# A helical minibinder on a Vibrio spore coat protein U domain

The binder covered a surface made largely of loops on a spore coat protein U domain-containing protein from Vibrio. A hydrophobic stretch lay toward one end, and acidic side chains mingled with aromatic rings toward the other.

Target sequence: MKFIQFAAPLLLLPSLAFANSSTSVTVGLPDTNCINEAITLATIRLSLNLTDLNGSSANTNTIGISAYDQYGHTLKGYGSISINGKYTKTFEKNFEFASCDEVPKYLVIKNAQGATHPVLATGYITVREESNGMDFYPVPLNINQGNAF

Starting binder: GISLKDLSPERVFFILKKKLGALQRFIERFGFKDLAKELKKYLEKNDKKLDNPEGWDESFKDIRKILKKHGAPDHIFEKFDEIEKIFEEYLNN

Predicted complex (target, then binder):
Amino acid sequence: MKFIQFAAPLLLLPSLAFANSSTSVTVGLPDTNCINEAITLATIRLSLNLTDLNGSSANTNTIGISAYDQYGHTLKGYGSISINGKYTKTFEKNFEFASCDEVPKYLVIKNAQGATHPVLATGYITVREESNGMDFYPVPLNINQGNAF
Amino acid sequence: GISLKDLSPERVFFILKKKLGALQRFIERFGFKDLAKELKKYLEKNDKKLDNPEGWDESFKDIRKILKKHGAPDHIFEKFDEIEKIFEEYLNN
């Protein structure tokens, strides 16, 4: 009987050497006082500062932002941003909601290049009811406890 | 907040169209794709009809038929009824 036990470990090792994995973080959003019965639109202003910490400004990275409702379903309209190494860019969007079911409960921020292009993300969210003119002060987001990913 | 009688008809109809759009997207996210598609087509085809009260009365009836045809669950009818209630309150101001 011939031994073939060595082949399985060898196959696993080469696969790991060639993988280029993205990284991601999940960001919980603060509770909002959204009111469905209001004949108004609720708004959220999302502001993220995204820095690619790679040393070469000639290289680009793609940072994806996805948002999810209270049921874990993907909400449309968030998108992505491209950043050169060493650069900081702002992702900033105002969102209007006719229904509280469309107000996001959490975000996922995906760093397409992963560990070779560590991304530092900071930001805040402002929630306001347009109809009453009240502004809420910005609520800072806890994004990966302040660590790059 | 703001009273319905303080809003123009154009503003009220604009918001109600937005609320129906949000309902259509909610239906799609819950996996009722055929229902969501038919509702989207209805709203696109009837956009001008939703600029006057008689058009709204007719459209609420039509949309309810669409929801029934596809066997929409009670919580979708509840969301639809909330939108219709806002329109009824506006007319009674």
């Amino acid at each position: 009987m011939k031994f073939i036990q060595f082949a399985a470990p060898l196959l696993l090792l080469p696969s790991l050497a060639f993988a280029n994995s993205s990284t991601s973080v999940t960001v919980g959003l603060p509770d909002t006082n959204c009111i469905n019965e209001a004949i108004t639109l609720a708004t959220i202003r999302l502001s993220l500062n995204l820095t690619d910490l790679n040393g070469s400004s000639a290289n680009t990275n793609t940072i994806g932002i996805s948002a999810y409702d209270q049921y874990g379903h993907t909400l449309k309209g968030y998108g992505s941003i491209s950043i050169n190494g060493k650069y900081t860019k702002t992702f900033e969007k105002n969102f209007e909601f006719a229904s509280c079911d469309e107000v996001p409960k959490y975000l996922v921020i995906k760093n397409a290049q992963g560990a070779t292009h560590p991304v530092l993300a900071t930001g805040y969210i402002t929630v306001r009811e347009e109809s009453n003119g009240m502004d809420f002060y910005p609520v800072p987001l806890n994004i990966n406890q302040g660590n790059a990913f | 907040g703001i009273s319905l009688k303080d809003l123009s008809p154009e503003r009220v109809f604009f918001i109600l169209k937005k609320k129906l759009g949000a309902l259509q997207r909610f239906i799609e996210r819950f996996g009722f794709k055929d229902l969501a598609k038919e509702l989207k087509k209805y709203l696109e085809k009837n956009d001008k009809k939703l600029d006057n009260p008689e058009g709204w009365d007719e459209s609420f009836k039509d949309i309810r038929k669409i929801l029934k045809k596809h066997g929409a669950p009670d919580h979708i009818f509840e969301k639809f009824d909330e939108i219709e209630k806002i329109f009824e309150e506006y007319l009674n101001n």

The 93-residue binder met this surface mainly through helix 1, aided by its N-terminal loop and helix 4. All structures were modelled, and every verdict on binding came from calculation rather than measurement. Each step was compared with the current lead, initially the starting design.

## Helix 1 and the loops it faced

Step 1 combined R25D and F30M. The binder's Arg25 had formed a salt bridge with target Glu102, while Phe30 rested against target Tyr71 and His73. Computed binding went down sharply, and no reliable pose emerged. Aspartate may have repelled Glu102, though losing the aromatic ring could also have mattered.

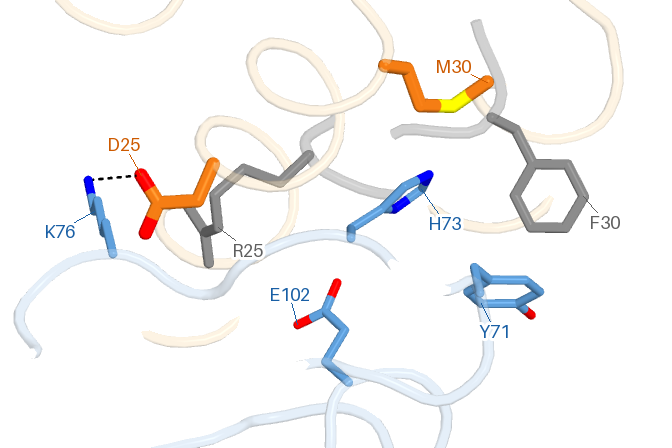
R25D and F30M near Tyr71, His73 and Glu102, with old side chains gray, new ones orange and target residues blue. Throughout, dashed lines are the polar contacts of just the one model drawn; the text goes by what most predictions agree on, which may be fewer bonds.

Step 2 paired F14W with R29M. Phe14 had only grazed target Leu41, whereas Arg29 bridged to target Asp69 and Glu102, lay against His73 and Leu75, and hydrogen-bonded to the Asp101 backbone. The variant came out far behind in the prediction and could not be placed with confidence. Uncharged methionine could not replace that polar network, the likelier cause.

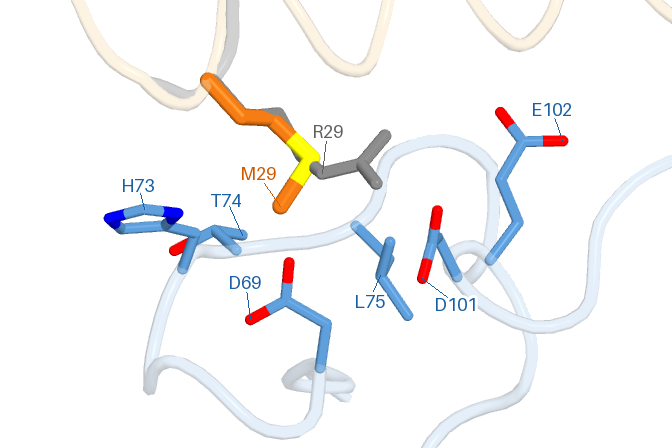
R29M, overlaid on the earlier pose, near target Asp69, His73, Asp101 and Glu102.

In step 3, I15F replaced a residue nestled against target Ile39 and Leu41, and F30M again removed the ring beside Tyr71 and His73. The pair underperformed in silico. Phe15 additionally reached target Thr40, but Met30 merely brushed His73, and the binder's Arg29 lost its bridge to Glu102. Flexible methionine perhaps supported this end less well than a flat ring.

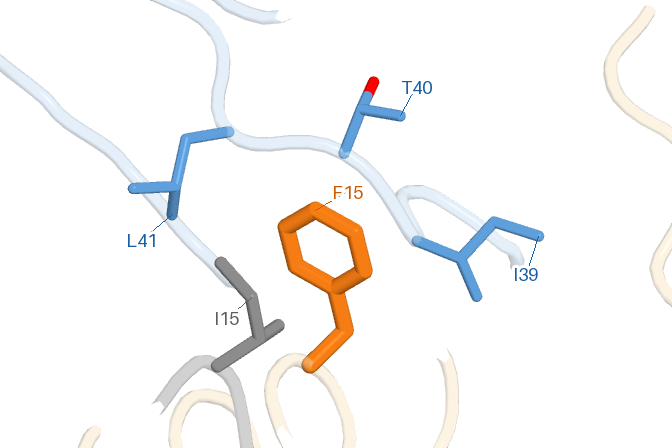
I15F beside target Ile39, Thr40 and Leu41.

Step 4 introduced I2Y, where isoleucine had touched target Ser131, and R25L, at the partner of Glu102. This was expected to reduce affinity greatly, and the binder's placement became uncertain. The missing positive charge was a plausible cause, although tyrosine's effect could not be separated.

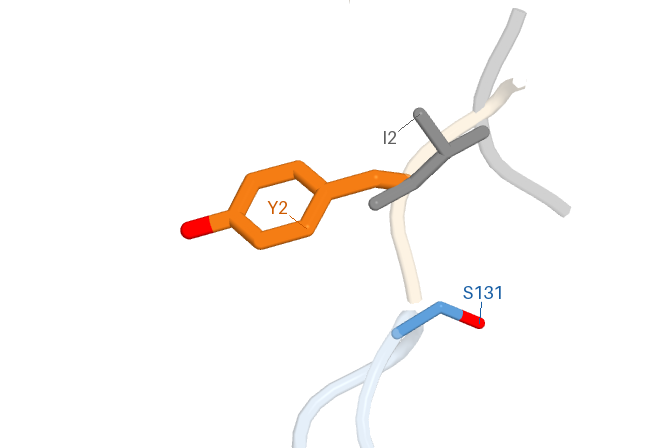
I2Y, overlaid on the earlier pose, near target Ser131.

## The hydrophobic stretch and its neighbors

Step 5 tried I15L, facing target Ile39 and Leu41, with F26M, whose original ring lay against target Tyr71 and Asp101. Computed binding stayed about level, and the current lead was retained. Leu15 preserved isoleucine's contacts, while Met26 kept only Tyr71. Position 26 apparently did not require an aromatic ring.

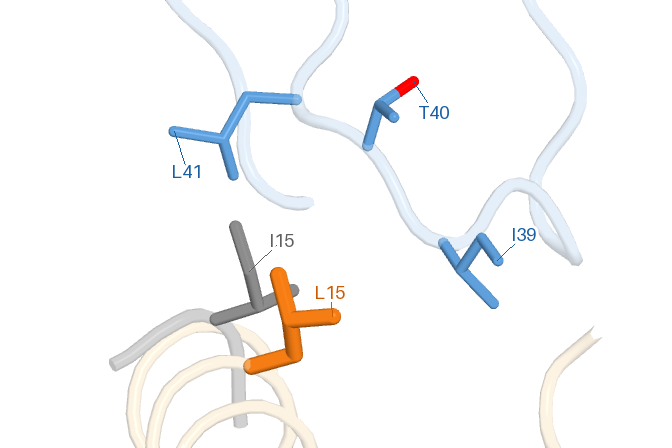
I15L beside target Ile39, Thr40 and Leu41.

Step 6 took the same Ile15 through I15V and changed Glu102's partner through R25N. The design came out behind in the prediction. Val15 touched target Thr40 instead of Ile39 and Leu41, Asn25 hardly reached Glu102, and the binder's Glu82 approached the like-charged target Glu37. Both replacements may have been too short, and asparagine also lacked the charge.

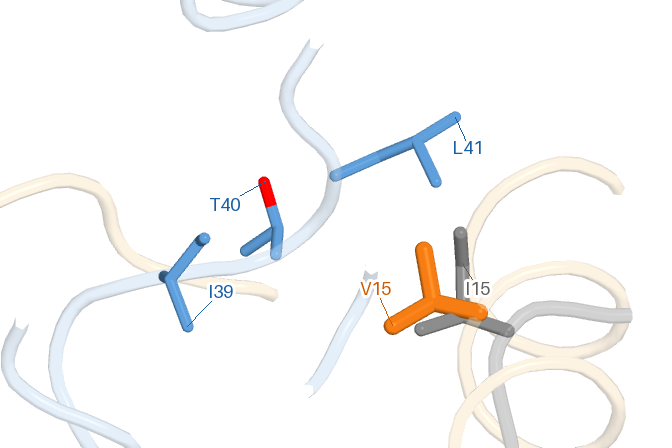
I15V near target Ile39, Thr40 and Leu41.

## The acidic patch and its aromatic rim

Step 7 applied R29Q and F30E to the arginine between target Asp69 and Glu102 and the ring against Tyr71 and His73. Computed binding went down. Gln29 hydrogen-bonded to the target's Thr74 backbone and Glu30 to His73, but the salt bridges from position 29 vanished. Hydrogen bonds seemed a poor exchange for charge pairing on this acidic surface.

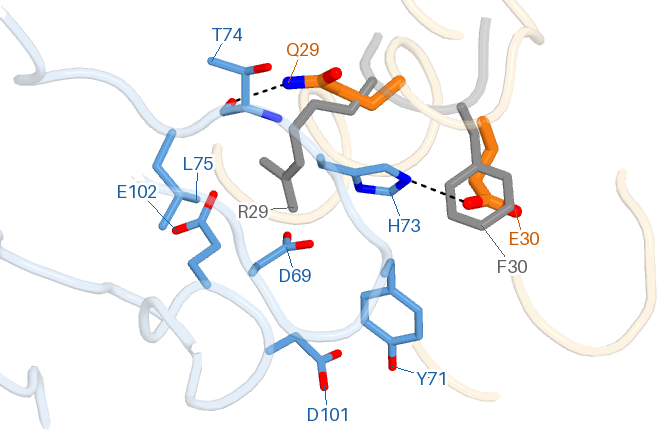
R29Q and F30E among target Asp69, Tyr71, His73, Thr74 and Glu102.

Step 8 brought F26R and I86N. Phe26 had leaned on target Tyr71 and Asp101, while Ile86, in helix 4, skimmed target Glu37 and Ile39. The variant outperformed the current lead in silico and replaced it, carrying both substitutions forward. Arg26 formed a salt bridge with Asp101, as Arg29 now did too, although the binder's Lys79 lost its own. Asn86 made only faint contact with target Ala38. Added positive charge beside the acidic patch was the likelier explanation, though neither substitution was tested alone.

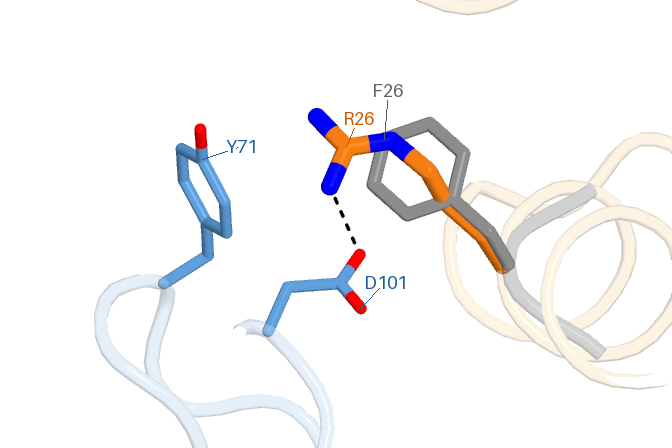
F26R beside target Tyr71 and Asp101.

Step 9 revisited I15L and R29M. In the current lead, Ile15 touched target Ile39, and Arg29 bridged to target Asp69, Asp101 and Glu102. The prediction put the pair far behind. Leu15 added Leu41, but Met29 retained only His73. Since leucine had appeared tolerable in step 5, the lost arginine was the stronger suspect.

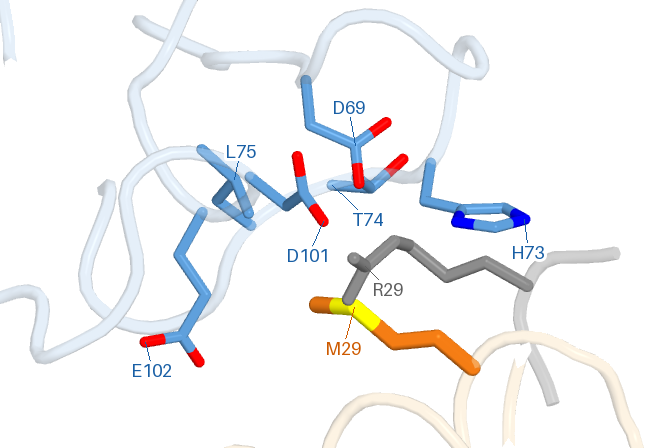
R29M among target Asp69, His73, Asp101 and Glu102.

In step 10, R26P and E28L replaced the binder's salt-bridge partners for target Asp101 and Lys76, respectively. Modelled binding fell steeply, with no dependable pose. Besides the loss of these charge pairs, proline probably disturbed helix 1, since it cannot donate a backbone hydrogen bond.

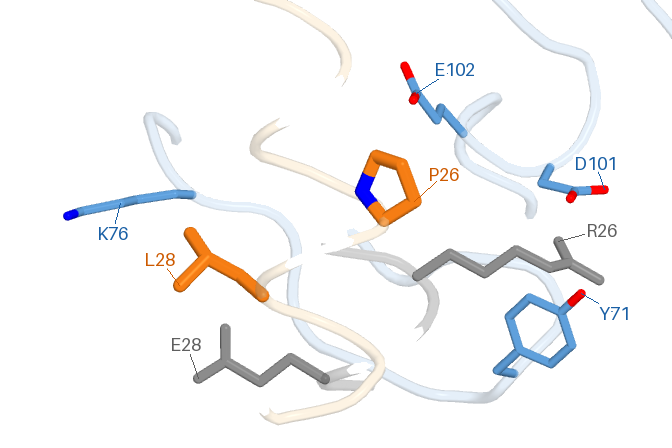
R26P and E28L near target Tyr71, Lys76, Asp101 and Glu102.

Step 11 combined I2F, at a residue now just brushing target Ile39, with R29H, at the center of the salt-bridge network. The design underperformed badly in silico. Phe2 settled against target Ser131, while His29 scarcely met His73. Shorter and usually neutral, histidine seemed unable to engage the surrounding carboxylates.

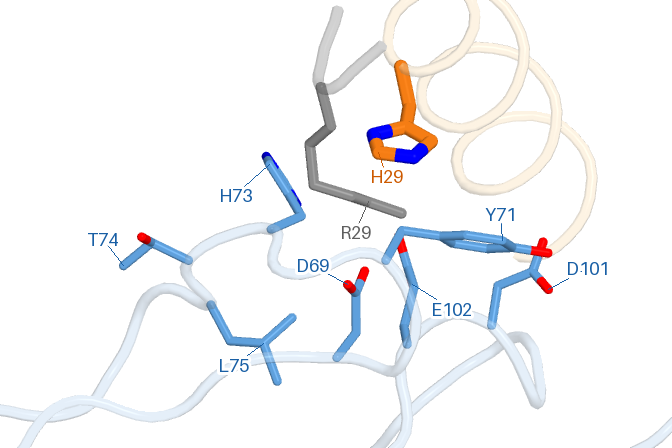
R29H near target Asp69, His73, Asp101 and Glu102.

Step 12 removed that arginine again through R29H, alongside E28Y at the partner of target Lys76. A large reduction in affinity was predicted. Tyr28 found no lasting contact, and His29 only grazed target His73 and Thr74. The recurring drop pointed toward Arg29, leaving Glu28's importance unresolved.

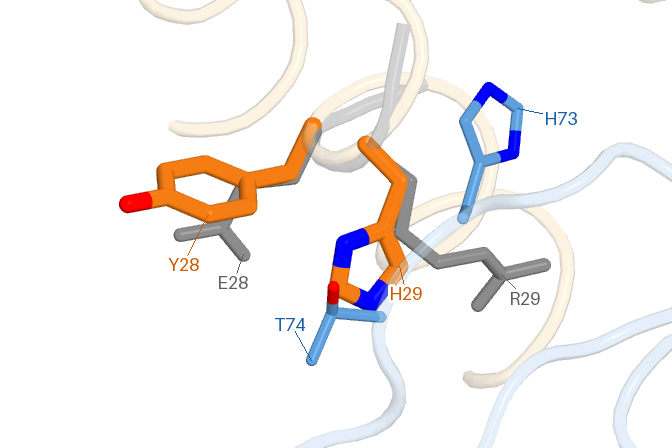
R29H and E28Y near target His73 and Thr74, with the old binder overlaid on the new pose.

Step 13 joined I2E, at the light contact with target Ile39, to F30M, opposite Tyr71 and His73. Computed binding went far down, and no convincing arrangement was found. Every design with Met30 had fallen behind, but charge near the hydrophobic stretch might also have contributed.

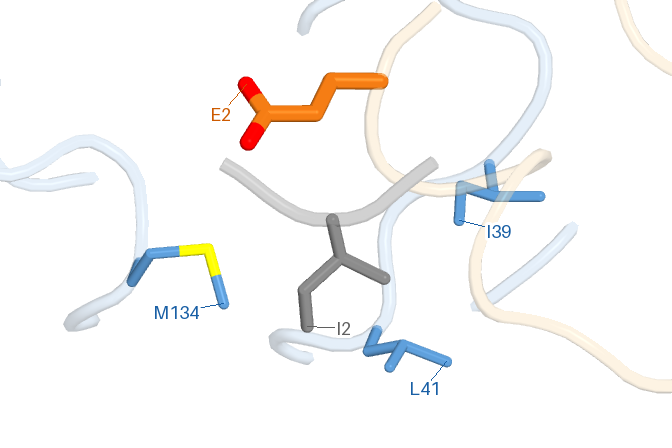
I2E, overlaid on the earlier pose, near target Ile39, Leu41 and Met134.

## The surface around Leu41

Step 14 combined R11F with I15L. Arg11 had made only glancing contact with target Leu41 and Glu96, and Ile15 lay against Ile39. The variant came out ahead in the prediction and became the current lead, keeping both substitutions. Phe11 rested on target Leu41, Glu130 and Ser131, Leu15 spanned Ile39 and Leu41, and the binder's Lys18 gained a salt bridge to Glu96. The ring probably covered exposed hydrophobic surface better than arginine had, although leucine may have shared the credit.

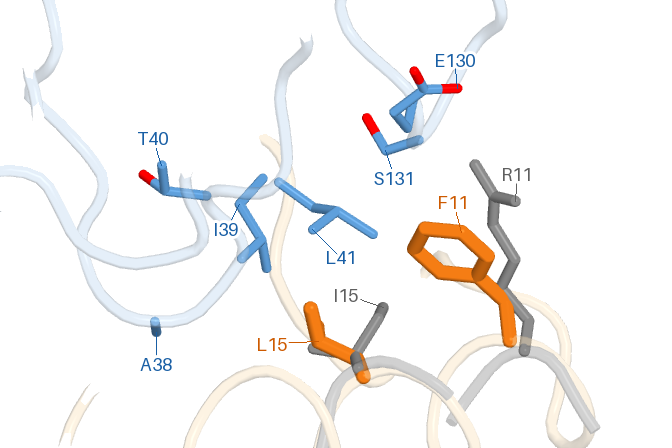
R11F and I15L near target Ile39, Leu41, Glu130 and Ser131, with the old binder overlaid on the new pose.

Step 15 tested F11H, at the ring against target Leu41, Glu130 and Ser131, with A22R, where alanine sat against target Ala98. The pair was expected to reduce affinity severely and yielded no trustworthy pose. Arginine may have crowded a spot suited to a methyl group, or the more polar histidine may have covered Leu41 poorly.

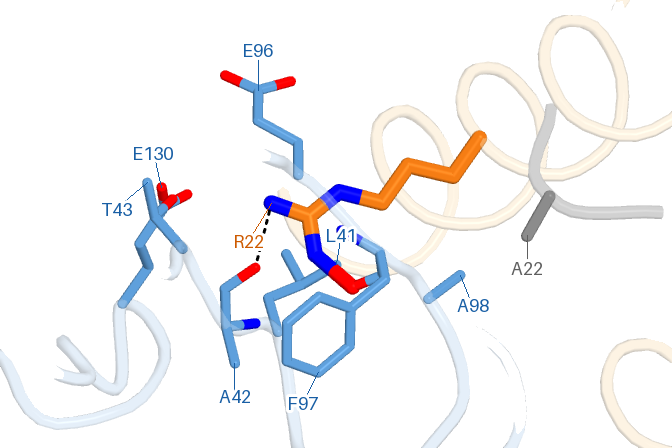
A22R near target Glu96, Phe97 and Ala98.

Step 16 introduced S3K and F14K. Ser3 had lightly touched target Ile39, and Phe14 by now lay against Leu41. Computed binding went up, and both lysines were kept. Each only skimmed its predecessor's partner, so their direct contacts did not explain the gain. The binder's Lys19 acquired a salt bridge to target Glu37, and extra positive charge may have suited the acidic surface generally.

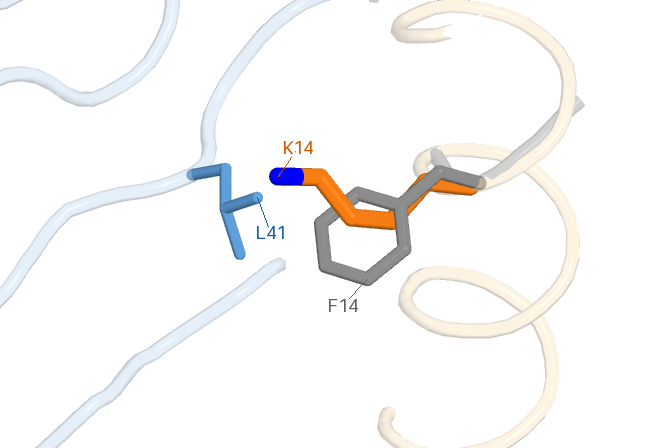
F14K beside target Leu41.

## The interface as a whole

The design from step 16 was the best overall. It carried S3K, R11F, F14K, I15L, F26R and I86N, had a confidently modelled interface, and came out far ahead of the start in the prediction.

Final binder: GIKLKDLSPEFVFKLLKKKLGALQRRIERFGFKDLAKELKKYLEKNDKKLDNPEGWDESFKDIRKILKKHGAPDHIFEKFDEIEKNFEEYLNN

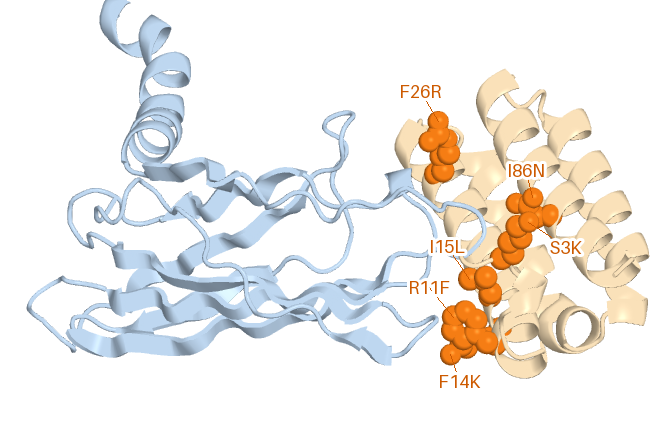
The final complex, with the target pale blue, the binder pale orange and side chains differing from the start as orange spheres.

The predictions favored positive charge facing the target's acidic patch. The evidence was strongest for the binder's Arg29, which engaged Asp69, Asp101 and Glu102, flanked by Arg25 on Glu102 and Arg26 on Asp101. Beside them, aromatic Phe30 suited the target's Tyr71 and His73.

At the other end, they favored hydrophobic cover for target Ile39 and Leu41, supplied by Ile2, Leu7, Phe11 and Leu15. In between, the binder's small Ala22 fitted against target Ala98, while Lys18 paired with Glu96 and Lys19 with Glu37 and nearby backbone. Lys79 reached from helix 4 to Glu37 and Asp101.

Because substitutions came in pairs, individual preferences remained inferences. The predictions argued chiefly against neutral or acidic residues at binder positions 25 and 29, replacing the ring at 30, and proline within helix 1, and more tentatively against a bulky side chain at 22.